A phenylalanine one residue from the end of the target chain formed the hub of this site on Replication factor A protein 3 from Sistotremastrum. The binder was a 122-residue nanobody, numbered sequentially rather than by an antibody scheme. All structures and binding effects described here were inferred by computation, not observed.

Target sequence (possibly a single domain): MAQIEDVRINGKMMGEYVGKIARMVGKVNRVVDRSAVFTTSDGMTISVTLLPDAKITDTIVEFVGQVVNDTTLKMLAVYNMGDDEDLLSVVDQTVELIHKPQFSNMFY

Starting nanobody: EVQLQASGGGFVQPGGSLRLSCAASGASGRILAMGWFRQAPGKEREFVSAILPVLGPDHYYADSVKGRFTISRDNSKNTVYLQMNSLRAEDTATYYCAWTFAVSSYDREVYWGQGTQVTVSS

In silico complex, binder last:
Amino acid sequence: MAQIEDVRINGKMMGEYVGKIARMVGKVNRVVDRSAVFTTSDGMTISVTLLPDAKITDTIVEFVGQVVNDTTLKMLAVYNMGDDEDLLSVVDQTVELIHKPQFSNMFY
Amino acid sequence: EVQLQASGGGFVQPGGSLRLSCAASGASGRILAMGWFRQAPGKEREFVSAILPVLGPDHYYADSVKGRFTISRDNSKNTVYLQMNSLRAEDTATYYCAWTFAVSSYDREVYWGQGTQVTVSS
């Protein structure tokens, strides 16, 4: 039985995940129509296609979405994470740890 | 300076349980990961379990311990725990805790405890 697994990625990883569902934490810079201009945890600017009733109340959010290409994410869900922009660098380091080839390298 | 104190090891019969603790002192900065490793005599140190707390608690387990071990954290005490159930002889090892801290946007520091002995014998 196949199960959808939502992996956390940053901007530079998006190309490897085209067509897949991923979780991305970042900063919402502005919303125009049904798109958000979004700075990823590693500092890349991407576009997030929003659902019509997306509820974005915080500067820092996590989007769950389908990776359309290396600069575009199609939203499935959003979770508000507060307004502390200093969180992004800590998040990015966590994402990088998750993607190390083996968990043993997590503590080198 | 961060120091890690691992405790809770001991002698136990197969099928028994132990709970390990790892307390951090002198810690500052953001915790990226807290984990447990083990090393049996003559073997390489191997990953057991970790918790990555920043993005909601993500819990990771080596395949050999899934379903038997549970990692947890007490946020108020800077302490991580490893509940070890259904212990087997092959779980005999020195168990080491390790914590990783963010020190800048691109740097982290890793600290290791001195270890605590777990012996599972009939």
């Amino acid at each position: 039985m196949a199960q959808i697994e939502d992996v956390r990625i940053n901007g530079k990883m998006m190309g490897e995940y085209v067509g897949k569902i991923a979780r991305m934490v970042g900063k919402v810079n502005r919303v125009v129509d049904r798109s958000a201009v979004f700075t990823t945890s590693d500092g890349m600017t991407i576009s997030v296609t929003l659902l019509p009733d997306a509820k974005i109340t915080d500067t820092i959010v996590e989007f769950v979405g389908q990776v359309v290409n290396d600069t575009t994410l199609k939203m499935l869900a959003v979770y508000n994470m507060g307004d502390d922009e200093d969180l992004l660098s800590v998040v990015d380091q966590t994402v990088e740890l998750i993607h190390k080839p083996q968990f043993s390298n997590m503590f080198y | 300076e961060v120091q890690l104190q691992a405790s809770g090891g001991g002698f136990v019969q197969p099928g028994g349980s132990l709970r390990l603790s790892c307390a951090a002192s002198g810690a500052s900065g953001r915790i990226l990961a807290m984990g447990w490793f083990r090393q049996a005599p003559g073997k390489e140190r191997e990953f057991v379990s970790a918790i990555l707390p920043v993005l909601g608690p993500d819990h990771y387990y080596a395949d050999s311990v899934k379903g038997r071990f549970t990692i947890s954290r007490d946020n108020s005490k800077n302490t991580v725990y490893l509940q070890m159930n259904s212990l087997r002889a092959e779980d005999t090892a020195t168990y080491y805790c390790a914590w990783t801290f963010a020190v800048s946007s691109y740097d982290r520091e890793v600290y290791w405890g001195q270890g605590t002995q777990v012996t599972v014998s009939s």

At the start, binder framework and loop residues surrounded that phenylalanine, target F107. CDR1 and CDR2 lay along the target helix bearing V90, V91, Q93, T94, L97 and I98, and binder D58 formed a salt bridge with target R8. Each trial was compared with the baseline, the best design up to that point.

## Trial 1: positions 54 and 108

The first swaps were V to A at position 54, in CDR2, and R to F at position 108, in CDR3. The valine had packed against target V90 and V91, and the arginine lay near the like-charged target K100. The pair was disfavored by the calculation. A54 kept both contacts and F108 met target L97, K100 and F103, but the pose shifted, parting binder A33 from target F107 and binder F47 from target F103. Those losses may have outweighed any relief of repulsion.

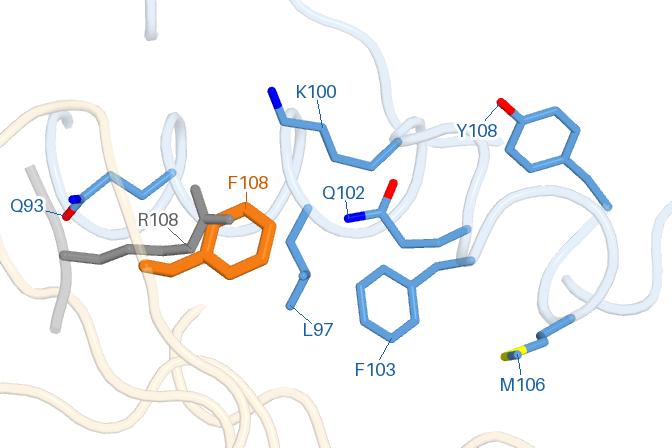
R to F at position 108 near target L97, K100 and F103, with the old side chain gray, the new one orange and target residues blue. These views use one predicted model apiece and draw its polar contacts as dashes; the text counts only contacts that most of the models share.

## Trial 2: positions 100 and 108

In CDR3, T to S at position 100 trimmed a residue resting on target F107, while R to Y at position 108 removed the charge near target K100. The calculation strongly disfavored this variant, and no reliable pose emerged. A ring at 108 may again have been awkward, although neither swap was isolated.

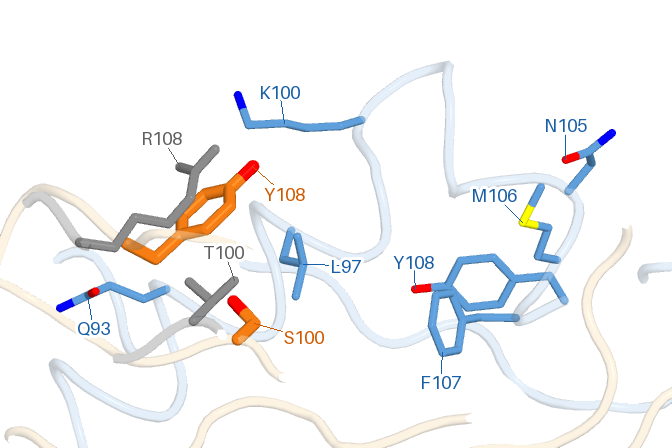
T to S at position 100 and R to Y at position 108, with target L97, K100 and F107.

## Trial 3: positions 33 and 54

A to M at position 33 lengthened a CDR1 side chain that touched target F107. It came with V to A at position 54, beside target V90 and V91. This combination was favored and became the baseline. M33 grazed target L97, F103 and F107, while A54 retained the valine's contacts. In a shifted pose, binder F47 and L52 took up packing on target F107, and binder F37 moved to target M106. Flexible methionine may have helped the hydrophobic surfaces settle together, though it was not tested alone.

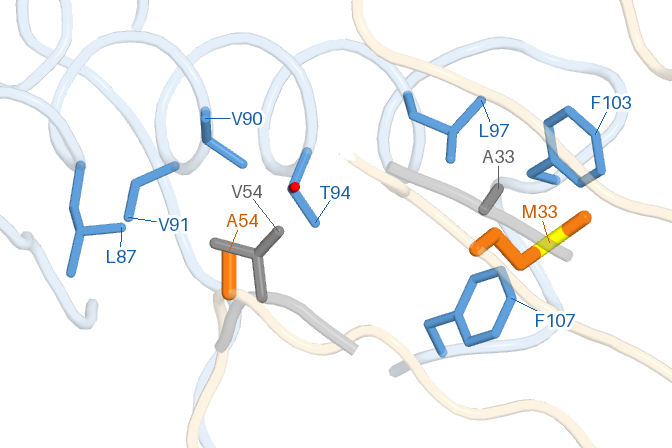
A to M at position 33 and V to A at position 54, with target V90, V91, L97, F103 and F107.

## Trial 4: positions 52 and 55

Two CDR2 leucines were exchanged, L to K at position 52 and L to R at position 55. Both had packed on target T94, the first also on F107 and the second on R8. The result was heavily disfavored, with no dependable placement of the binder. Burying charge in a hydrophobic patch, close to a target arginine, was probably costly.

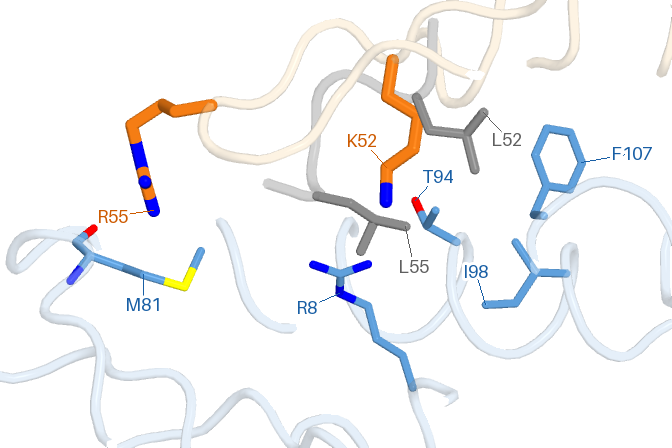
L to K at position 52 and L to R at position 55, laid onto the baseline pose with target R8, T94 and F107.

## Trial 5: positions 54 and 55

A to Q at position 54 altered the contact with target V90 and V91, and L to D at position 55 the contact with target R8 and T94. The calculation disfavored them by a wide margin and left the pose uncertain. Aspartate could in principle pair with arginine, but the leucine's nonpolar packing may have mattered more.

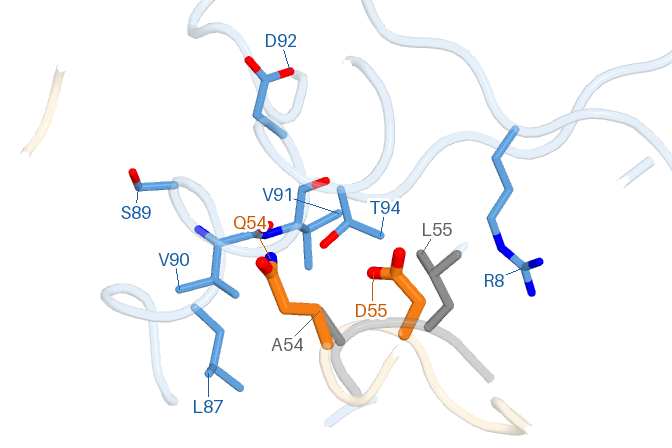
A to Q at position 54 and L to D at position 55, laid onto the baseline pose with target R8, V90, V91 and T94.

## Trial 6: positions 55 and 108

L to D at position 55, against target R8 and T94, was next paired with R to L at position 108. In this baseline, the binder arginine packed on and hydrogen-bonded to target Q93 while remaining near K100. The variant was sharply disfavored and had no trustworthy pose. Leucine could not supply that side-chain hydrogen bond, but the aspartate shared with trial 5 was an equally plausible cause.

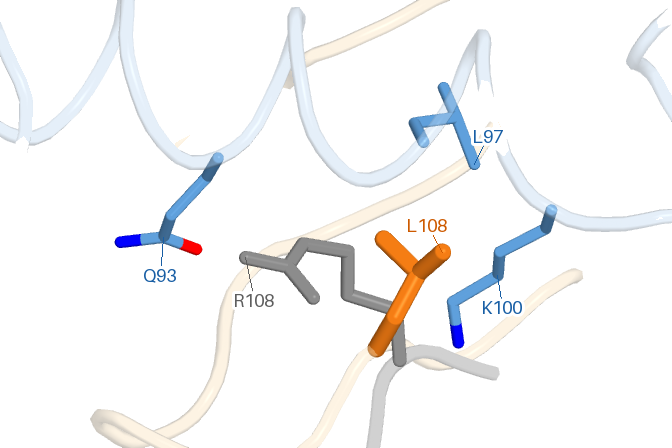
R to L at position 108, laid onto the baseline pose with target Q93, L97 and K100.

## Trial 7: positions 55 and 56

L to K at position 55 replaced the leucine on target R8 and T94, and G to H at position 56 replaced a glycine whose backbone hydrogen-bonded to that same arginine. These swaps were strongly disfavored, yielding no settled complex. Both charges had now fared poorly at 55, suggesting that lost hydrophobic packing was the common problem.

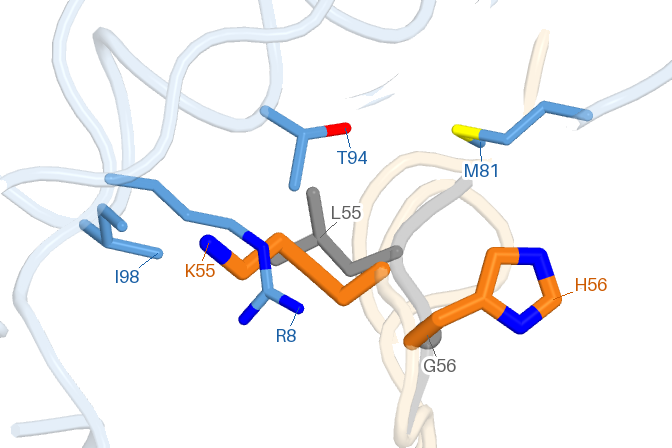
L to K at position 55 and G to H at position 56, laid onto the baseline pose with target R8 and T94.

## Trial 8: positions 52 and 57

L to I at position 52 reshaped the side chain on target T94 and F107, while P to Y at position 57 replaced a proline that brushed target R8. The calculation heavily disfavored the pair and could not place it reliably. Isoleucine's branching near the backbone, or the loss of proline's rigidity, may have distorted CDR2.

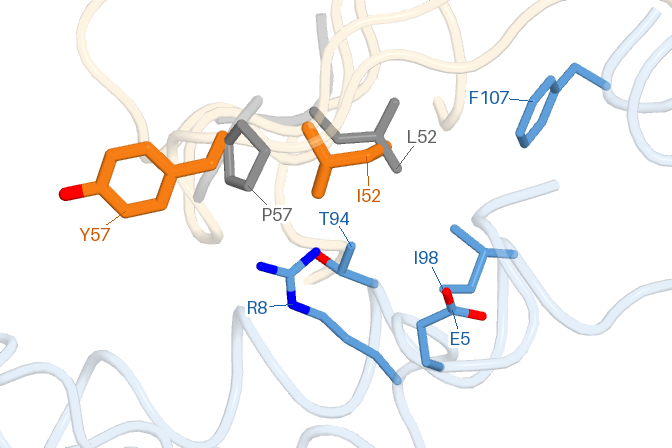
L to I at position 52 and P to Y at position 57, with target R8, T94 and F107.

## Trial 9: positions 30 and 110

The swaps were R to W at position 30, where CDR1 packed on target V90, and V to T at position 110, where CDR3 lightly touched target F103. They were disfavored by a large margin, without a credible pose. Tryptophan may have been too bulky, or threonine too polar beside an aromatic ring.

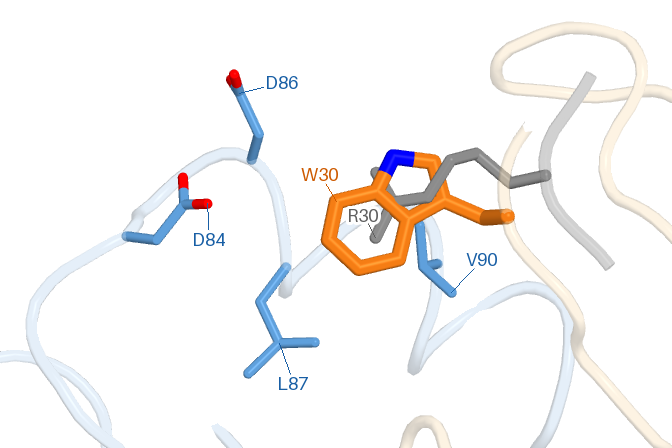
R to W at position 30, with target D84, D86, L87 and V90.

## Trial 10: positions 54 and 103

A to K at position 54, facing target V90 and V91, accompanied V to A at position 103, a CDR3 residue hydrogen-bonded through its backbone to target Q93. The calculation disfavored this design. The backbone bond survived, K54 packed on target L87 and V90, and binder L55 picked up target V91. The contacts offered no clear explanation, although a charged residue may have suited this nonpolar patch poorly.

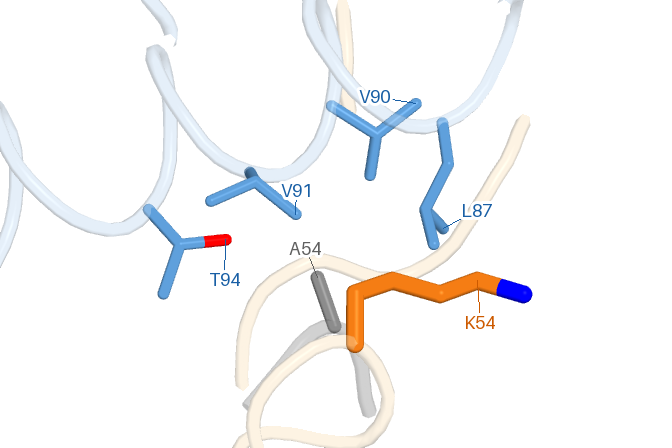
A to K at position 54, with target L87, V90, V91 and T94.

## Trial 11: positions 32 and 52

L to Q at position 32 changed the CDR1 residue lying on target Q93, and L to V at position 52 shortened the one on target T94 and F107. Strongly disfavored by the calculation, the variant lacked a reliable pose. Valine may have been too short to bridge the target's helix and terminal loop.

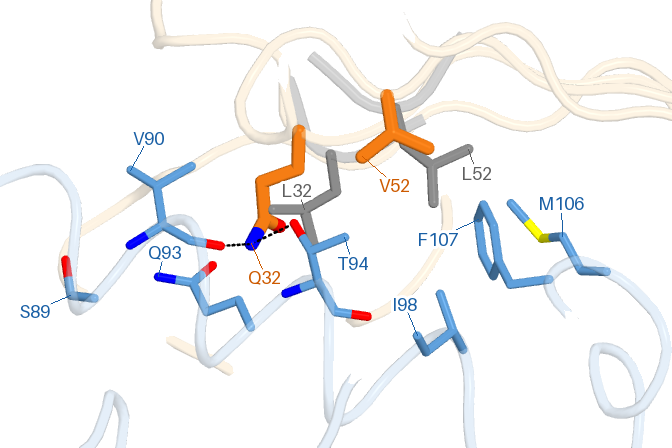
L to Q at position 32 and L to V at position 52, with target Q93, T94 and F107.

## Trial 12: positions 32 and 52

L to F at position 32 put a ring in place of the leucine on target Q93, again alongside L to V at position 52, by target T94 and F107. This pairing was also heavily disfavored, and its pose was unresolved. Similar results with polar and aromatic residues at 32 cast suspicion on the shared valine.

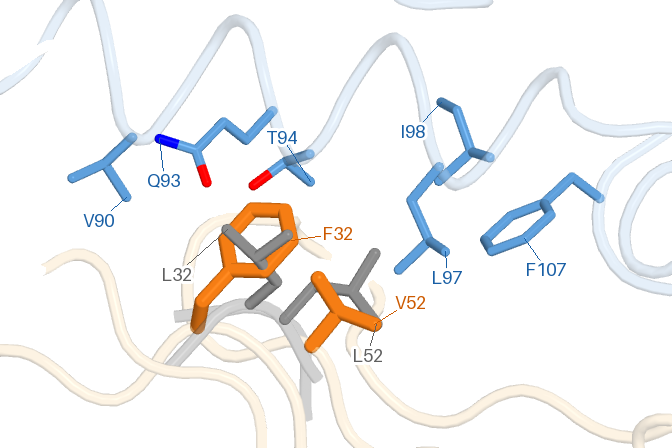
L to F at position 32 and L to V at position 52, with target Q93, T94, L97 and F107.

## Trial 13: positions 32 and 52

L to G at position 32 removed the side chain on target Q93, while L to N at position 52 made the residue facing target T94 and F107 polar. The calculation sharply disfavored the result and found no convincing pose. Every replacement at 52 had fared badly, consistent with a need for both leucine's shape and its hydrophobicity, though each came with another swap.

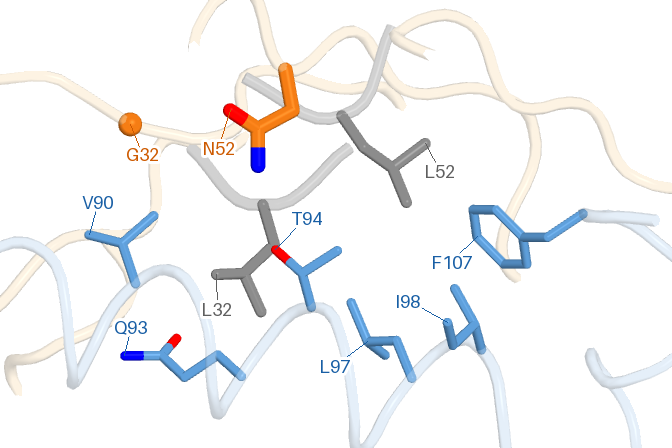
L to G at position 32 and L to N at position 52, with target Q93, T94 and F107.

## Trial 14: positions 54 and 110

A to V at position 54 restored the original residue against target V90 and V91, together with V to T at position 110, at the edge of target F103. The design was disfavored. V54 additionally reached target T94, but T110 held no steady contact, and a shifted pose took binder F47, A50 and L52 off target F107. The added helix contact apparently did not make up for that loss.

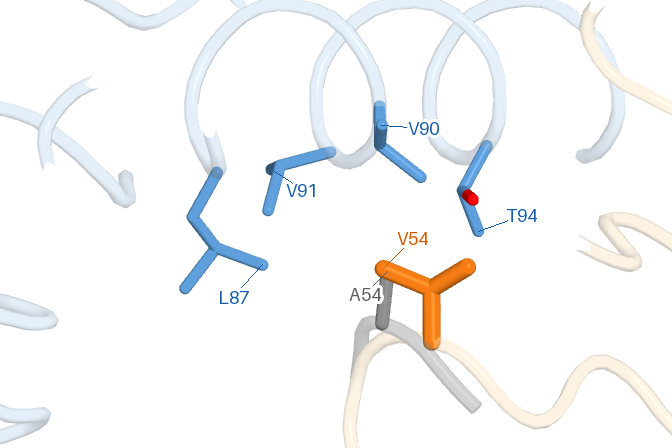
A to V at position 54, with target L87, V90, V91 and T94.

## Trial 15: positions 100 and 106

T to S at position 100 trimmed a residue now packed on target L97, and Y to T at position 106 replaced a CDR3 tyrosine with no steady target contact. The calculation favored the pair, which was carried into the baseline. S100 still met target L97 and T106 remained uninvolved, so the contacts did not explain the gain. Serine's acceptance here suggested that trial 2 owed more to its tyrosine or its different pose.

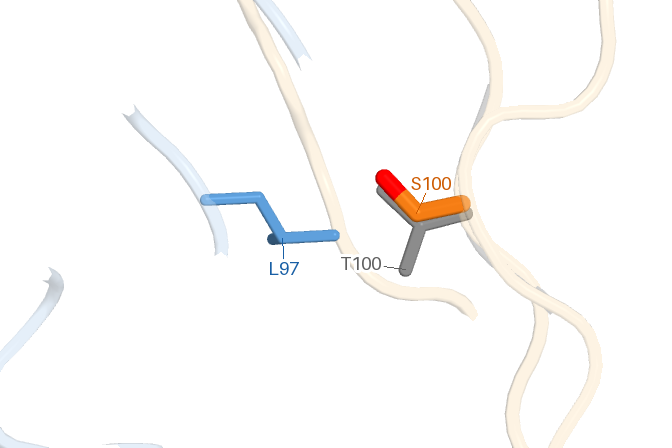
T to S at position 100, with target L97.

## Trial 16: positions 56 and 58

G to D at position 56 replaced the glycine whose backbone bonded to target R8. D to G at position 58 removed an aspartate that no longer held its initial salt bridge. Both swaps were kept, as together they were favored by the calculation. D56 lightly touched target R8 and E62, G58 skimmed target I4 and R8, and binder P57 now provided the backbone bond to R8. Binder L52 gained target I98 and L55 traded target T94 for V91, while binder F47 left target F107. Moving the flexible glycine may have let CDR2 seat more closely.

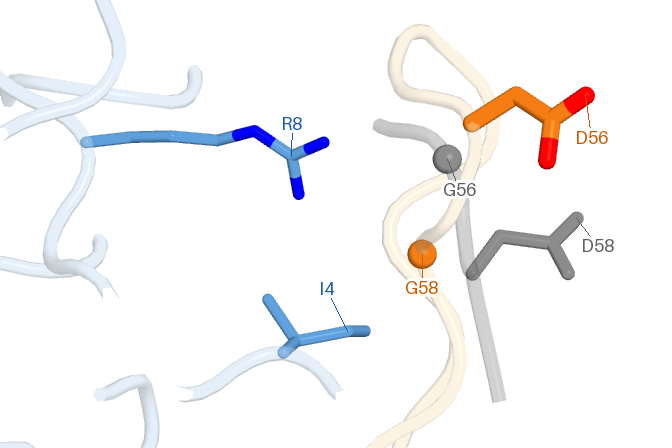
G to D at position 56 and D to G at position 58, with target I4 and R8.

## Final design

The design from trial 16 was the best overall, carrying M33, A54, D56, G58, S100 and T106. It was strongly favored over the start, and its interface was predicted with confidence.

Final nanobody: EVQLQASGGGFVQPGGSLRLSCAASGASGRILMMGWFRQAPGKEREFVSAILPALDPGHYYADSVKGRFTISRDNSKNTVYLQMNSLRAEDTATYYCAWSFAVSSTDREVYWGQGTQVTVSS

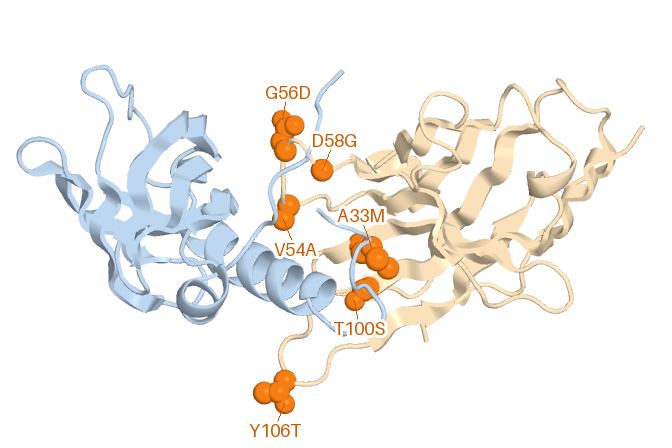
The final complex, with the target pale blue, the binder pale orange and side chains that differ from the start as orange spheres.

## What the predictions favored

The predictions favored a hydrophobic surface around target F103, M106 and F107, supplied by binder M33, F37, F47, A50, L52, Y60 and V110. Along the target helix, they favored leucine at 52 against T94 and I98, and leucine at 55 with a small alanine at 54 against V91. Binder R30 covered target V90, and binder L32 and R108 covered target Q93. Target R8 was met by hydrogen bonds from the binder's P57 backbone and Y60, with no salt bridge in the final model.

On this evidence, all from paired swaps, the changes to avoid were replacing binder L52, placing a charge at 55, enlarging 54 and putting threonine at 110. Exchanging binder R108 for an aromatic or aliphatic residue was never favored either, despite the like charge of target K100 nearby.